Client: A glutamate on the target stands out, with our binder touching both its backbone and its side chain. The target is an IrrE N-terminal-like domain-containing protein from Eubacteriales, possibly just one domain of it.

Here is its sequence: MKIEETVNILGTDYNISVNTKPLERDADGLCIPYSKQLLICPVAHIADEIETTEGKEKAFKETVRHEVIHAFFMESGLPELSNNESVVNWLAIQFPKMQKTFEELGVEE

Our starting 65-residue minibinder is: NSPLPPEELKKKIEKIFEKELDAAREKGIDVSKYDYTKYDLTKKEDLEKAQKLFQELMQEIAAHN

Structure prediction before any mutation:
């Protein structure tokens, strides 16, 4: 992921960037749908207590997926699901495993 | 997601900044222009300037690869 880039989410362009702004809300990331922004803390913050490079990368990627999932729910008109951190967090953790199962069955499309 | 007290936010930002400055130094990047200590991170205007400076540091580290 670049430090700042554009990602299209269900037809809406979001700016996604790595910065320290989520710390203002004591968070690792923020989804701000009104301004179409996804804000992600640096890996140095998210993975501060993680010793391995592999673990640090996984934690950062999971945080990114978490914010992107918020945006997908908001762009789908599902704010109640977007506001459910347990659902969003579950998807952020499990999506790579779900994707792998879909690929193994040949149904990823 | 509750707002952090300004002094606690300052400490967290300083810690992250120092980690990224150390990473930049290890790559041989001249970090002299990324002096966040000239800003008072408990003040909103200075915080915004420091966050822009941080973004620039992150972009330079990424571009050096």
């Amino acid at each position: 992921m670049k430090i700042e880039e554009t990602v299209n989410i269900l037809g809406t362009d979001y700016n996604i960037s790595v910065n320290t702004k989520p710390l203002e809300r004591d968070a690792d990331g923020l989804c701000i749908p009104y301004s179409k922004q996804l804000l992600i803390c640096p890996v140095a913050h998210i993975a501060d207590e993680i010793e391995t490079t592999e673990g640090k990368e996984k934690a950062f990627k999971e945080t990114v997926r978490h914010e992107v999932i918020h945006a997908f729910f908001m762009e789908s008109g599902l704010p109640e699901l977007s506001n459910n951190e347990s659902v969003v967090n579950w998807l952020a953790i499990q999506f790579p495993k779900m994707q792998k199962t879909f690929e193994e069955l040949g149904v990823e499309e | 997601n509750s707002p952090l007290p300004p002094e606690e936010l300052k400490k967290k930002i300083e810690k992250i900044f120092e980690k990224e400055l150390d990473a930049a130094r290890e790559k041989g990047i001249d970090v002299s222009k990324y002096d966040y200590t000239k800003y008072d991170l408990t003040k909103k205007e200075d915080l915004e300037k420091a966050q822009k400076l941080f973004q620039e540091l992150m972009q330079e580290i990424a571009a050096h690869n």

Consultant: That is the target's Glu24, in a short helical stretch. The binder's opening loop and two helices cover a site that also includes the target's Ile3, Thr20, Leu23, Pro42 and Asp48. Every structure and binding effect here comes from computation, not measurement. Each round compares a change in the binder with the working design, the best so far.

Client: Does p.Met58Tyr bind the target more tightly than the starting design?

Consultant: No, less tightly, by prediction. Met58, in the second helix, rests against the target's Ile3. Tyrosine keeps that and reaches the target's Val18, but the binder's Phe54 and Ala62 each lose a contact. A rigid ring may fit here less easily than flexible methionine.

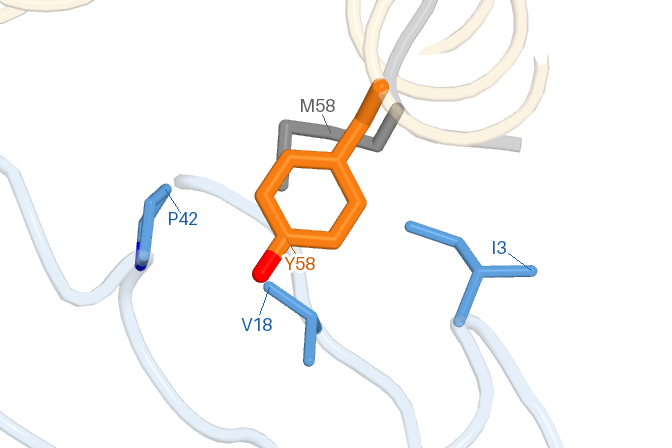
p.Met58Tyr near target Ile3, Val18 and Pro42, with the old side chain gray, the new one orange and target residues blue. Here and below, any dashes link polar atoms that lie close in one sampled model; the text goes by what most predictions agree on, which may be fewer bonds.

Client: Would you label p.Lys19Met a gain, a loss or neutral?

Consultant: Neutral, as modelled. Lys19, in the first helix, lies against the target's Ala44 and forms a salt bridge with its Asp48. Methionine keeps only the Ala44 contact, so the bridge seems to add little.

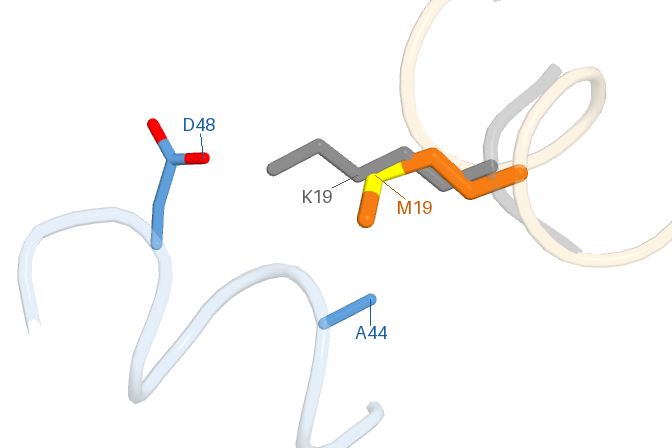
p.Lys19Met with target Ala44 and Asp48.

Client: I'm tempted to drop p.Gln51Ser. Would I miss a better binder?

Consultant: No, it is predicted to bind about the same. Gln51, in the second helix, hydrogen-bonds to the target's Thr20 and Glu24 and touches its Lys21. Serine hardly reaches the surface. A new salt bridge from the binder's Glu48 to Lys21 may compensate, although it brings Glu48 near the similarly charged Glu24.

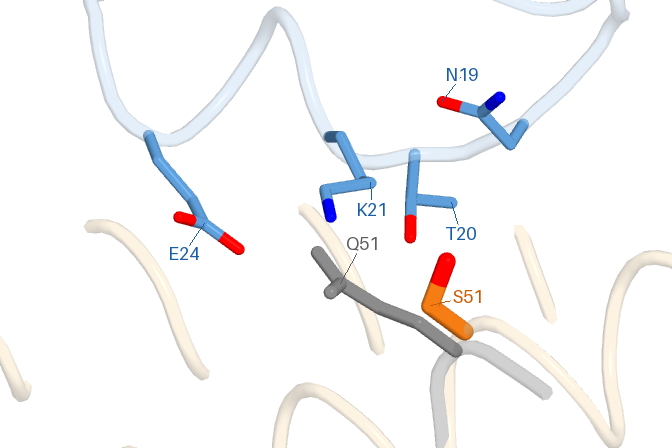
p.Gln51Ser with target Asn19, Thr20, Lys21 and Glu24.

Client: Does p.Leu9Arg bind more tightly than the working design?

Consultant: No, the prediction is weaker binding. Leu9, in the first helix, sits against the target's Leu23 and Glu24. Arginine touches Glu24 without forming a salt bridge and gives up Leu23. That lost hydrophobic contact probably outweighs a new bridge between the binder's Lys12 and the target's Asp26.

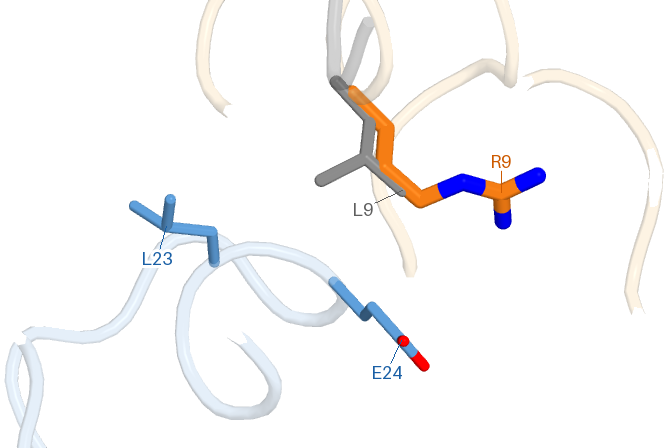
p.Leu9Arg with target Leu23 and Glu24.

Client: Gain, loss or neutral for p.Leu47Phe?

Consultant: A predicted loss. Leu47, in the second helix, only grazes the target's Glu24. With phenylalanine the complex cannot be modelled reliably, so there are no contacts to explain the result.

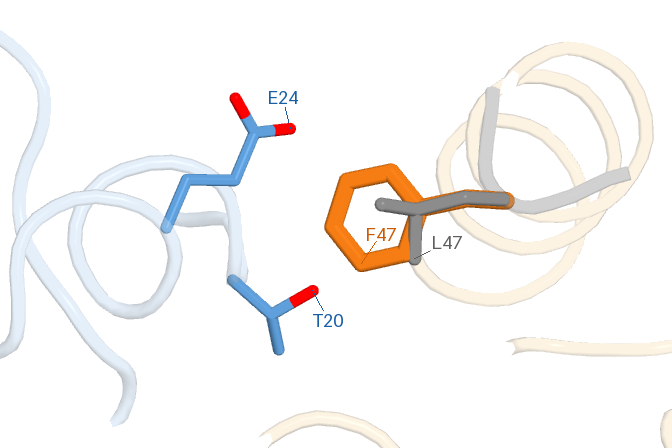
p.Leu47Phe with target Thr20 and Glu24.

Client: Would skipping p.Lys19Glu cost me a better binder?

Consultant: No, expect about the same binding. Glutamate loses the contact with the target's Ala44 and puts a negative charge beside its Asp48. That even a reversal is tolerated suggests charge matters little at this position.

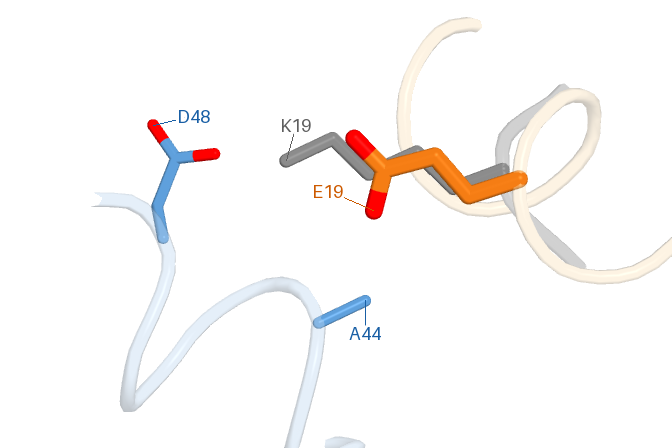
p.Lys19Glu with target Ala44 and Asp48.

Client: Is p.Gln51Phe a tighter binder than the working design?

Consultant: No, it is predicted to be far weaker, and its placement on the target is uncertain. Phenylalanine cannot make glutamine's hydrogen bonds to the target's Thr20 and Glu24. Since serine manages without them, a bulky, nonpolar ring in this polar spot is the likelier problem.

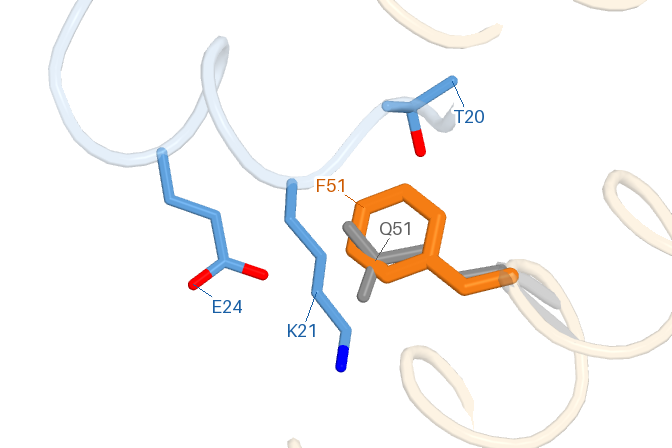
p.Gln51Phe laid onto the earlier design's pose, with target Thr20, Lys21 and Glu24.

Client: How would you label p.Lys12Asn?

Consultant: A loss, computationally. Lys12, in the first helix, brushes the target's Leu23 and Asp26; asparagine brushes only Leu23. Such faint contacts explain little, though asparagine removes a positive charge near Asp26 and generally suits helices less well.

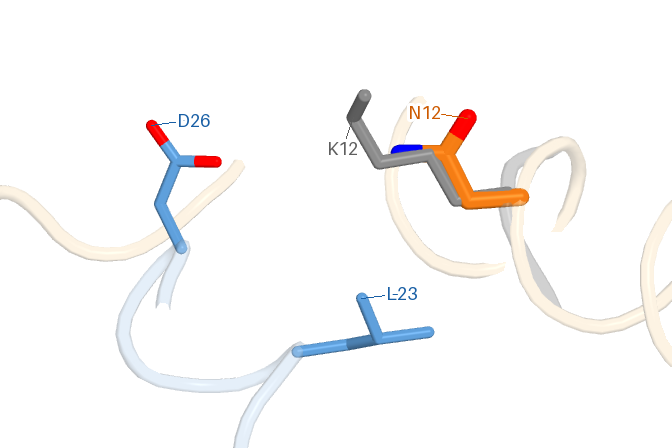
p.Lys12Asn with target Leu23 and Asp26.

Client: Would I miss a better binder by dropping p.Ser2Asp?

Consultant: Yes, keep it; it is predicted to bind better and joins the working design. In the opening loop, serine and aspartate alike only skim the target's Glu24, Arg25 and Asp26, so the contacts don't account for the gain.

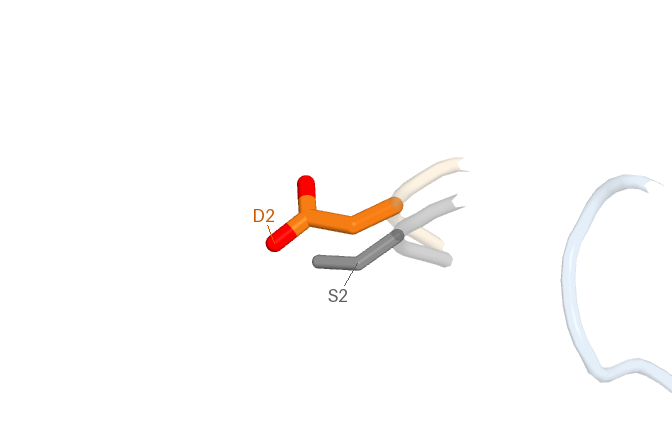
p.Ser2Asp, with no target residue close enough to be drawn.

Client: With Asp2 in place, does p.Gln51Asp tighten binding?

Consultant: No, modelled binding is much weaker. Aspartate hydrogen-bonds to the target's Thr20, backbone included, but loses glutamine's bond to Glu24. Placing a negative charge near that glutamate is a plausible cause.

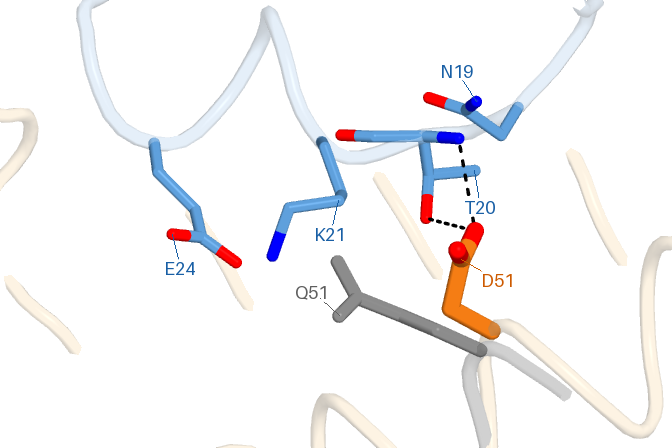
p.Gln51Asp with target Asn19, Thr20, Lys21 and Glu24.

Client: And p.Gln51Arg: gain, loss or neutral?

Consultant: A large predicted loss. Arginine forms a salt bridge with the target's Glu24 and touches its Asn19, but loses the Thr20 bond and presses against positively charged Lys21. With both charges nearby on the target, this position seems to need something uncharged and modest in size, like glutamine or serine.

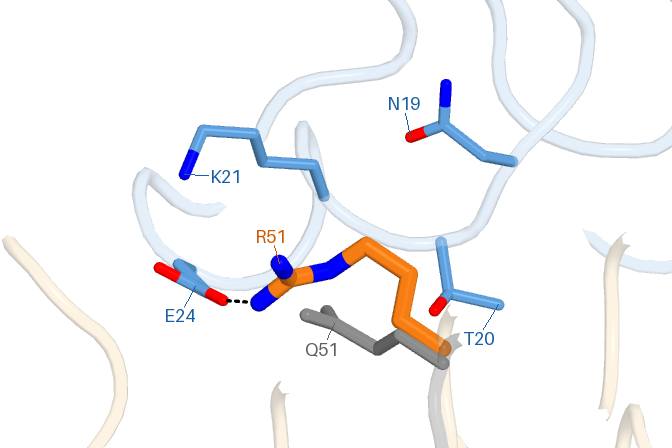
p.Gln51Arg with target Asn19, Thr20, Lys21 and Glu24.

Client: If I leave out p.Leu4Gln, am I missing an improvement?

Consultant: No, drop it; computed binding declines. Leu4, in the opening loop, makes a backbone-to-backbone hydrogen bond with the target's Glu24 and leans on its Asp26. Glutamine keeps both and adds a hydrogen bond to Asp26, while the binder's Gln55 loses its bond to the target's Val18 backbone. Perhaps leucine holds the loop in place better.

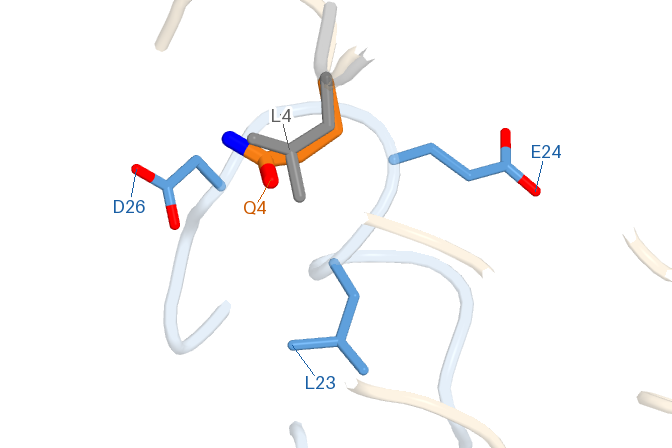
p.Leu4Gln with target Leu23, Glu24 and Asp26.

Client: Does p.Leu9Phe hold the target more tightly?

Consultant: No, far less tightly in the prediction, and no trustworthy arrangement emerges. Leucine fits against the target's Leu23 and Glu24. With arginine and phenylalanine both faring worse, I infer that the spot needs leucine's size and shape as well as its hydrophobicity.

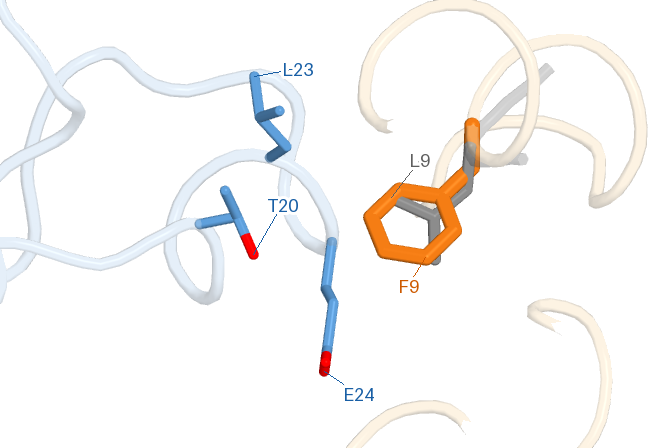
p.Leu9Phe with target Thr20, Leu23 and Glu24.

Client: What label does p.Asn1Asp get?

Consultant: Loss, and the modelled drop is large. Asn1, at the binder's tip, lies against the target's Arg25 and hydrogen-bonds to its backbone. Aspartate leaves only a backbone-to-backbone bond, with no salt bridge. Its side chain cannot donate a hydrogen bond, and it adds negative charge beside the binder's Asp2 and near the target's Asp26; either could hurt.

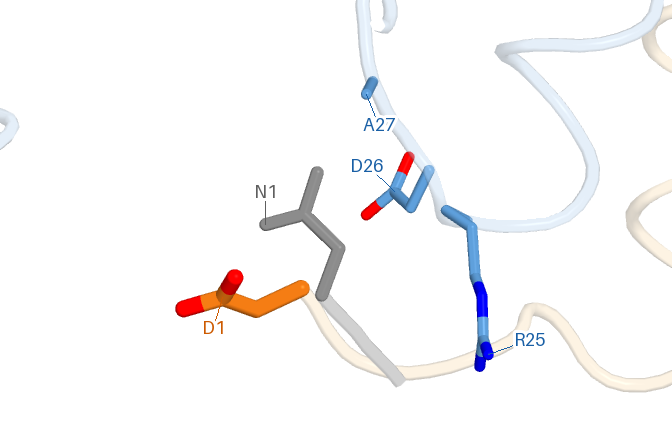
p.Asn1Asp with target Arg25, Asp26 and Ala27.

Client: Would cutting p.Lys15Ser mean missing a better binder?

Consultant: No, cut it; binding is expected to weaken. Lys15, in the first helix, forms a salt bridge with the target's Asp48, whereas serine makes no lasting contact. The binder's Lys19 also loses a hydrogen bond to the target's Ala44 backbone. Of these lysines, Lys15 looks like the more important partner for Asp48.

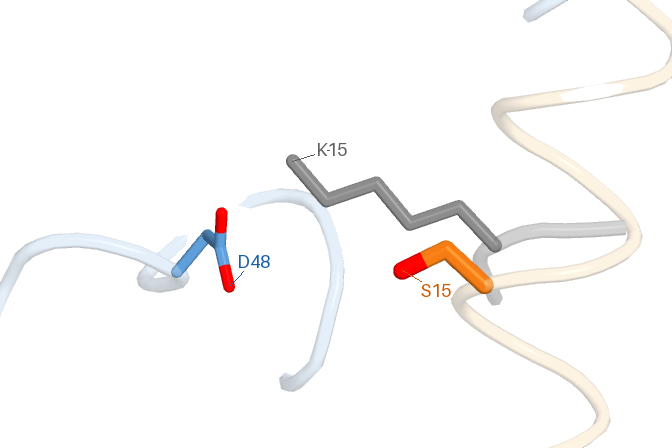
p.Lys15Ser with target Asp48.

Client: Does p.Lys19Gly bind more tightly than the working design?

Consultant: No, less tightly, the prediction says. Glycine lets go of the target's Ala44 and Asp48, and the binder's Ile16 slips off the target's Leu23. Glutamate also gives up lysine's contacts, yet without penalty, so glycine's tendency to loosen a helix is the more likely cause.

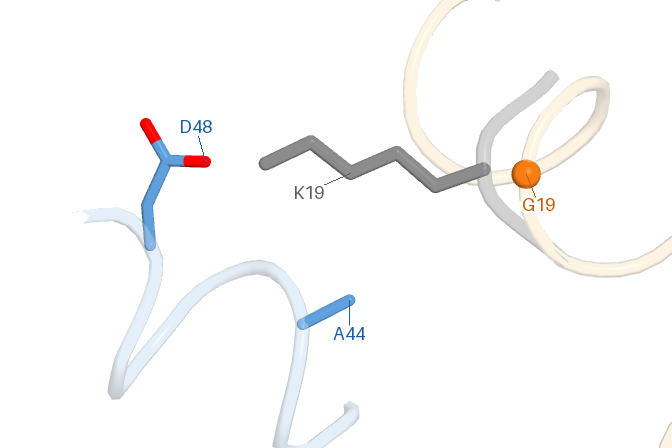
p.Lys19Gly with target Ala44 and Asp48.

Client: Is p.Phe54Leu a gain, a loss or neutral?

Consultant: A predicted gain, so it enters the working design alongside Asp2. Phe54, in the second helix, covers the target's Asn19, Thr20 and Pro42, while leucine merely skims Thr20. However, the binder's Met58 now reaches the target's Val18 and Pro42, and Lys12 meets its Leu23, though Ile16 and Ala62 each shed a contact. The smaller side chain may let its neighbors settle closer.

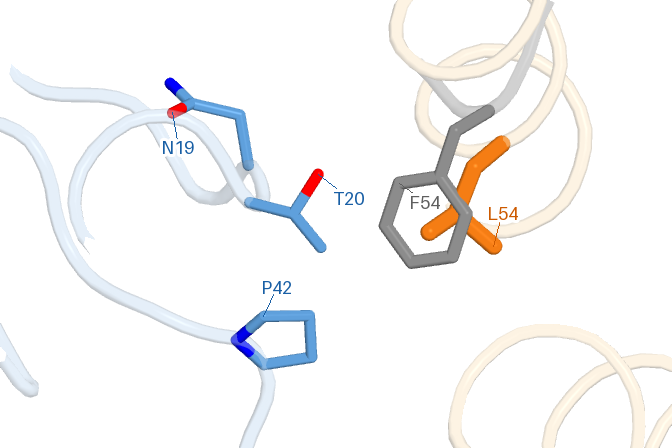
p.Phe54Leu with target Asn19, Thr20 and Pro42.

Client: I'm inclined to drop p.Gln55Phe. Would I lose a better binder?

Consultant: No, predicted binding falls. Gln55, in the second helix, touches the target's Ile3 and hydrogen-bonds to the backbone of Val18, in a strand. Phenylalanine contacts the target's Ile3 and Glu4 but cannot make that bond, and the binder's Met58 loses Ile3. The added surface apparently doesn't compensate.

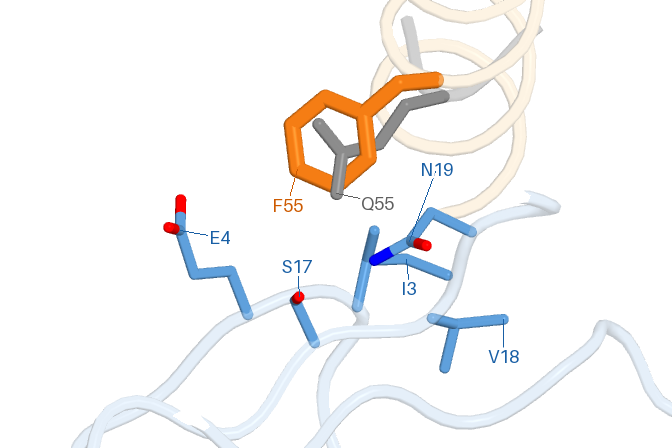
p.Gln55Phe with target Ile3, Glu4, Ser17, Val18 and Asn19.

Client: Does p.Gln55Asn give tighter binding?

Consultant: No, weaker, as computed. Asparagine has glutamine's amide but is one carbon shorter, and it scarcely reaches the target's Ile3 and Val18. Together with phenylalanine, this suggests the position needs both length and a hydrogen-bonding tip.

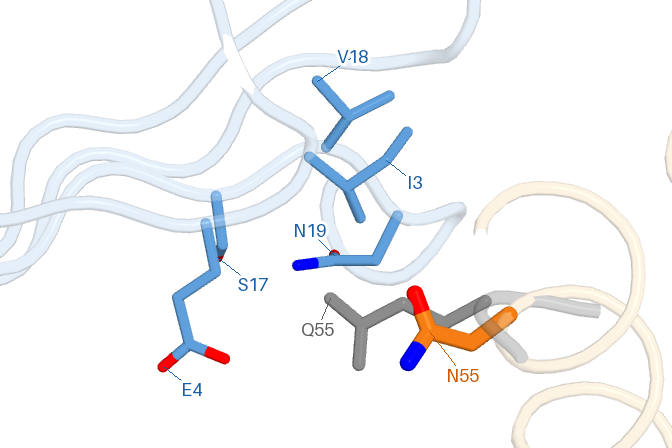
p.Gln55Asn with target Ile3, Glu4, Ser17, Val18 and Asn19.

Client: Which design comes out best overall?

Consultant: The one carrying p.Ser2Asp + p.Phe54Leu. It is predicted to bind far better than the start, with a confidently modelled interface.

Its sequence is: NDPLPPEELKKKIEKIFEKELDAAREKGIDVSKYDYTKYDLTKKEDLEKAQKLLQELMQEIAAHN

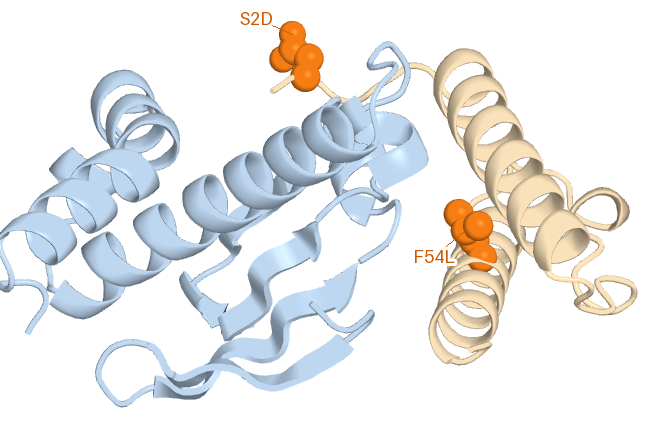
The final complex, with the target pale blue, the binder pale orange and the side chains that differ from the start as orange spheres.

Client: So what does this target want from a binder?

Consultant: In the opening loop, the predictions favor neutral Asn1 against the target's Arg25, aspartate at position 2, and Leu4 beside the target's Glu24 and Asp26.

In the first helix, they favor Leu9 on the target's Leu23, long Lys12 nearby, and positive Lys15 paired with its Asp48. The binder's Ile13 and Ile16 supply hydrophobic contact around the target's Thr20, though neither is varied here. Position 19 accepts lysine, methionine or glutamate.

In the second helix, they favor an uncharged, polar residue at 51 facing the target's Thr20 and Glu24, leucine at 54, glutamine at 55 reaching its Val18 backbone, and flexible Met58 across its Ile3, Val18 and Pro42.

They weigh against aromatic rings at binder positions 9, 47, 51, 55 and 58, either charge at 51, arginine at 9, aspartate at 1, glycine at 19, and shortening Lys12, Lys15 or Gln55. An extra salt bridge or hydrogen bond does not by itself improve predicted binding here; how the neighboring residues fit seems to count as much.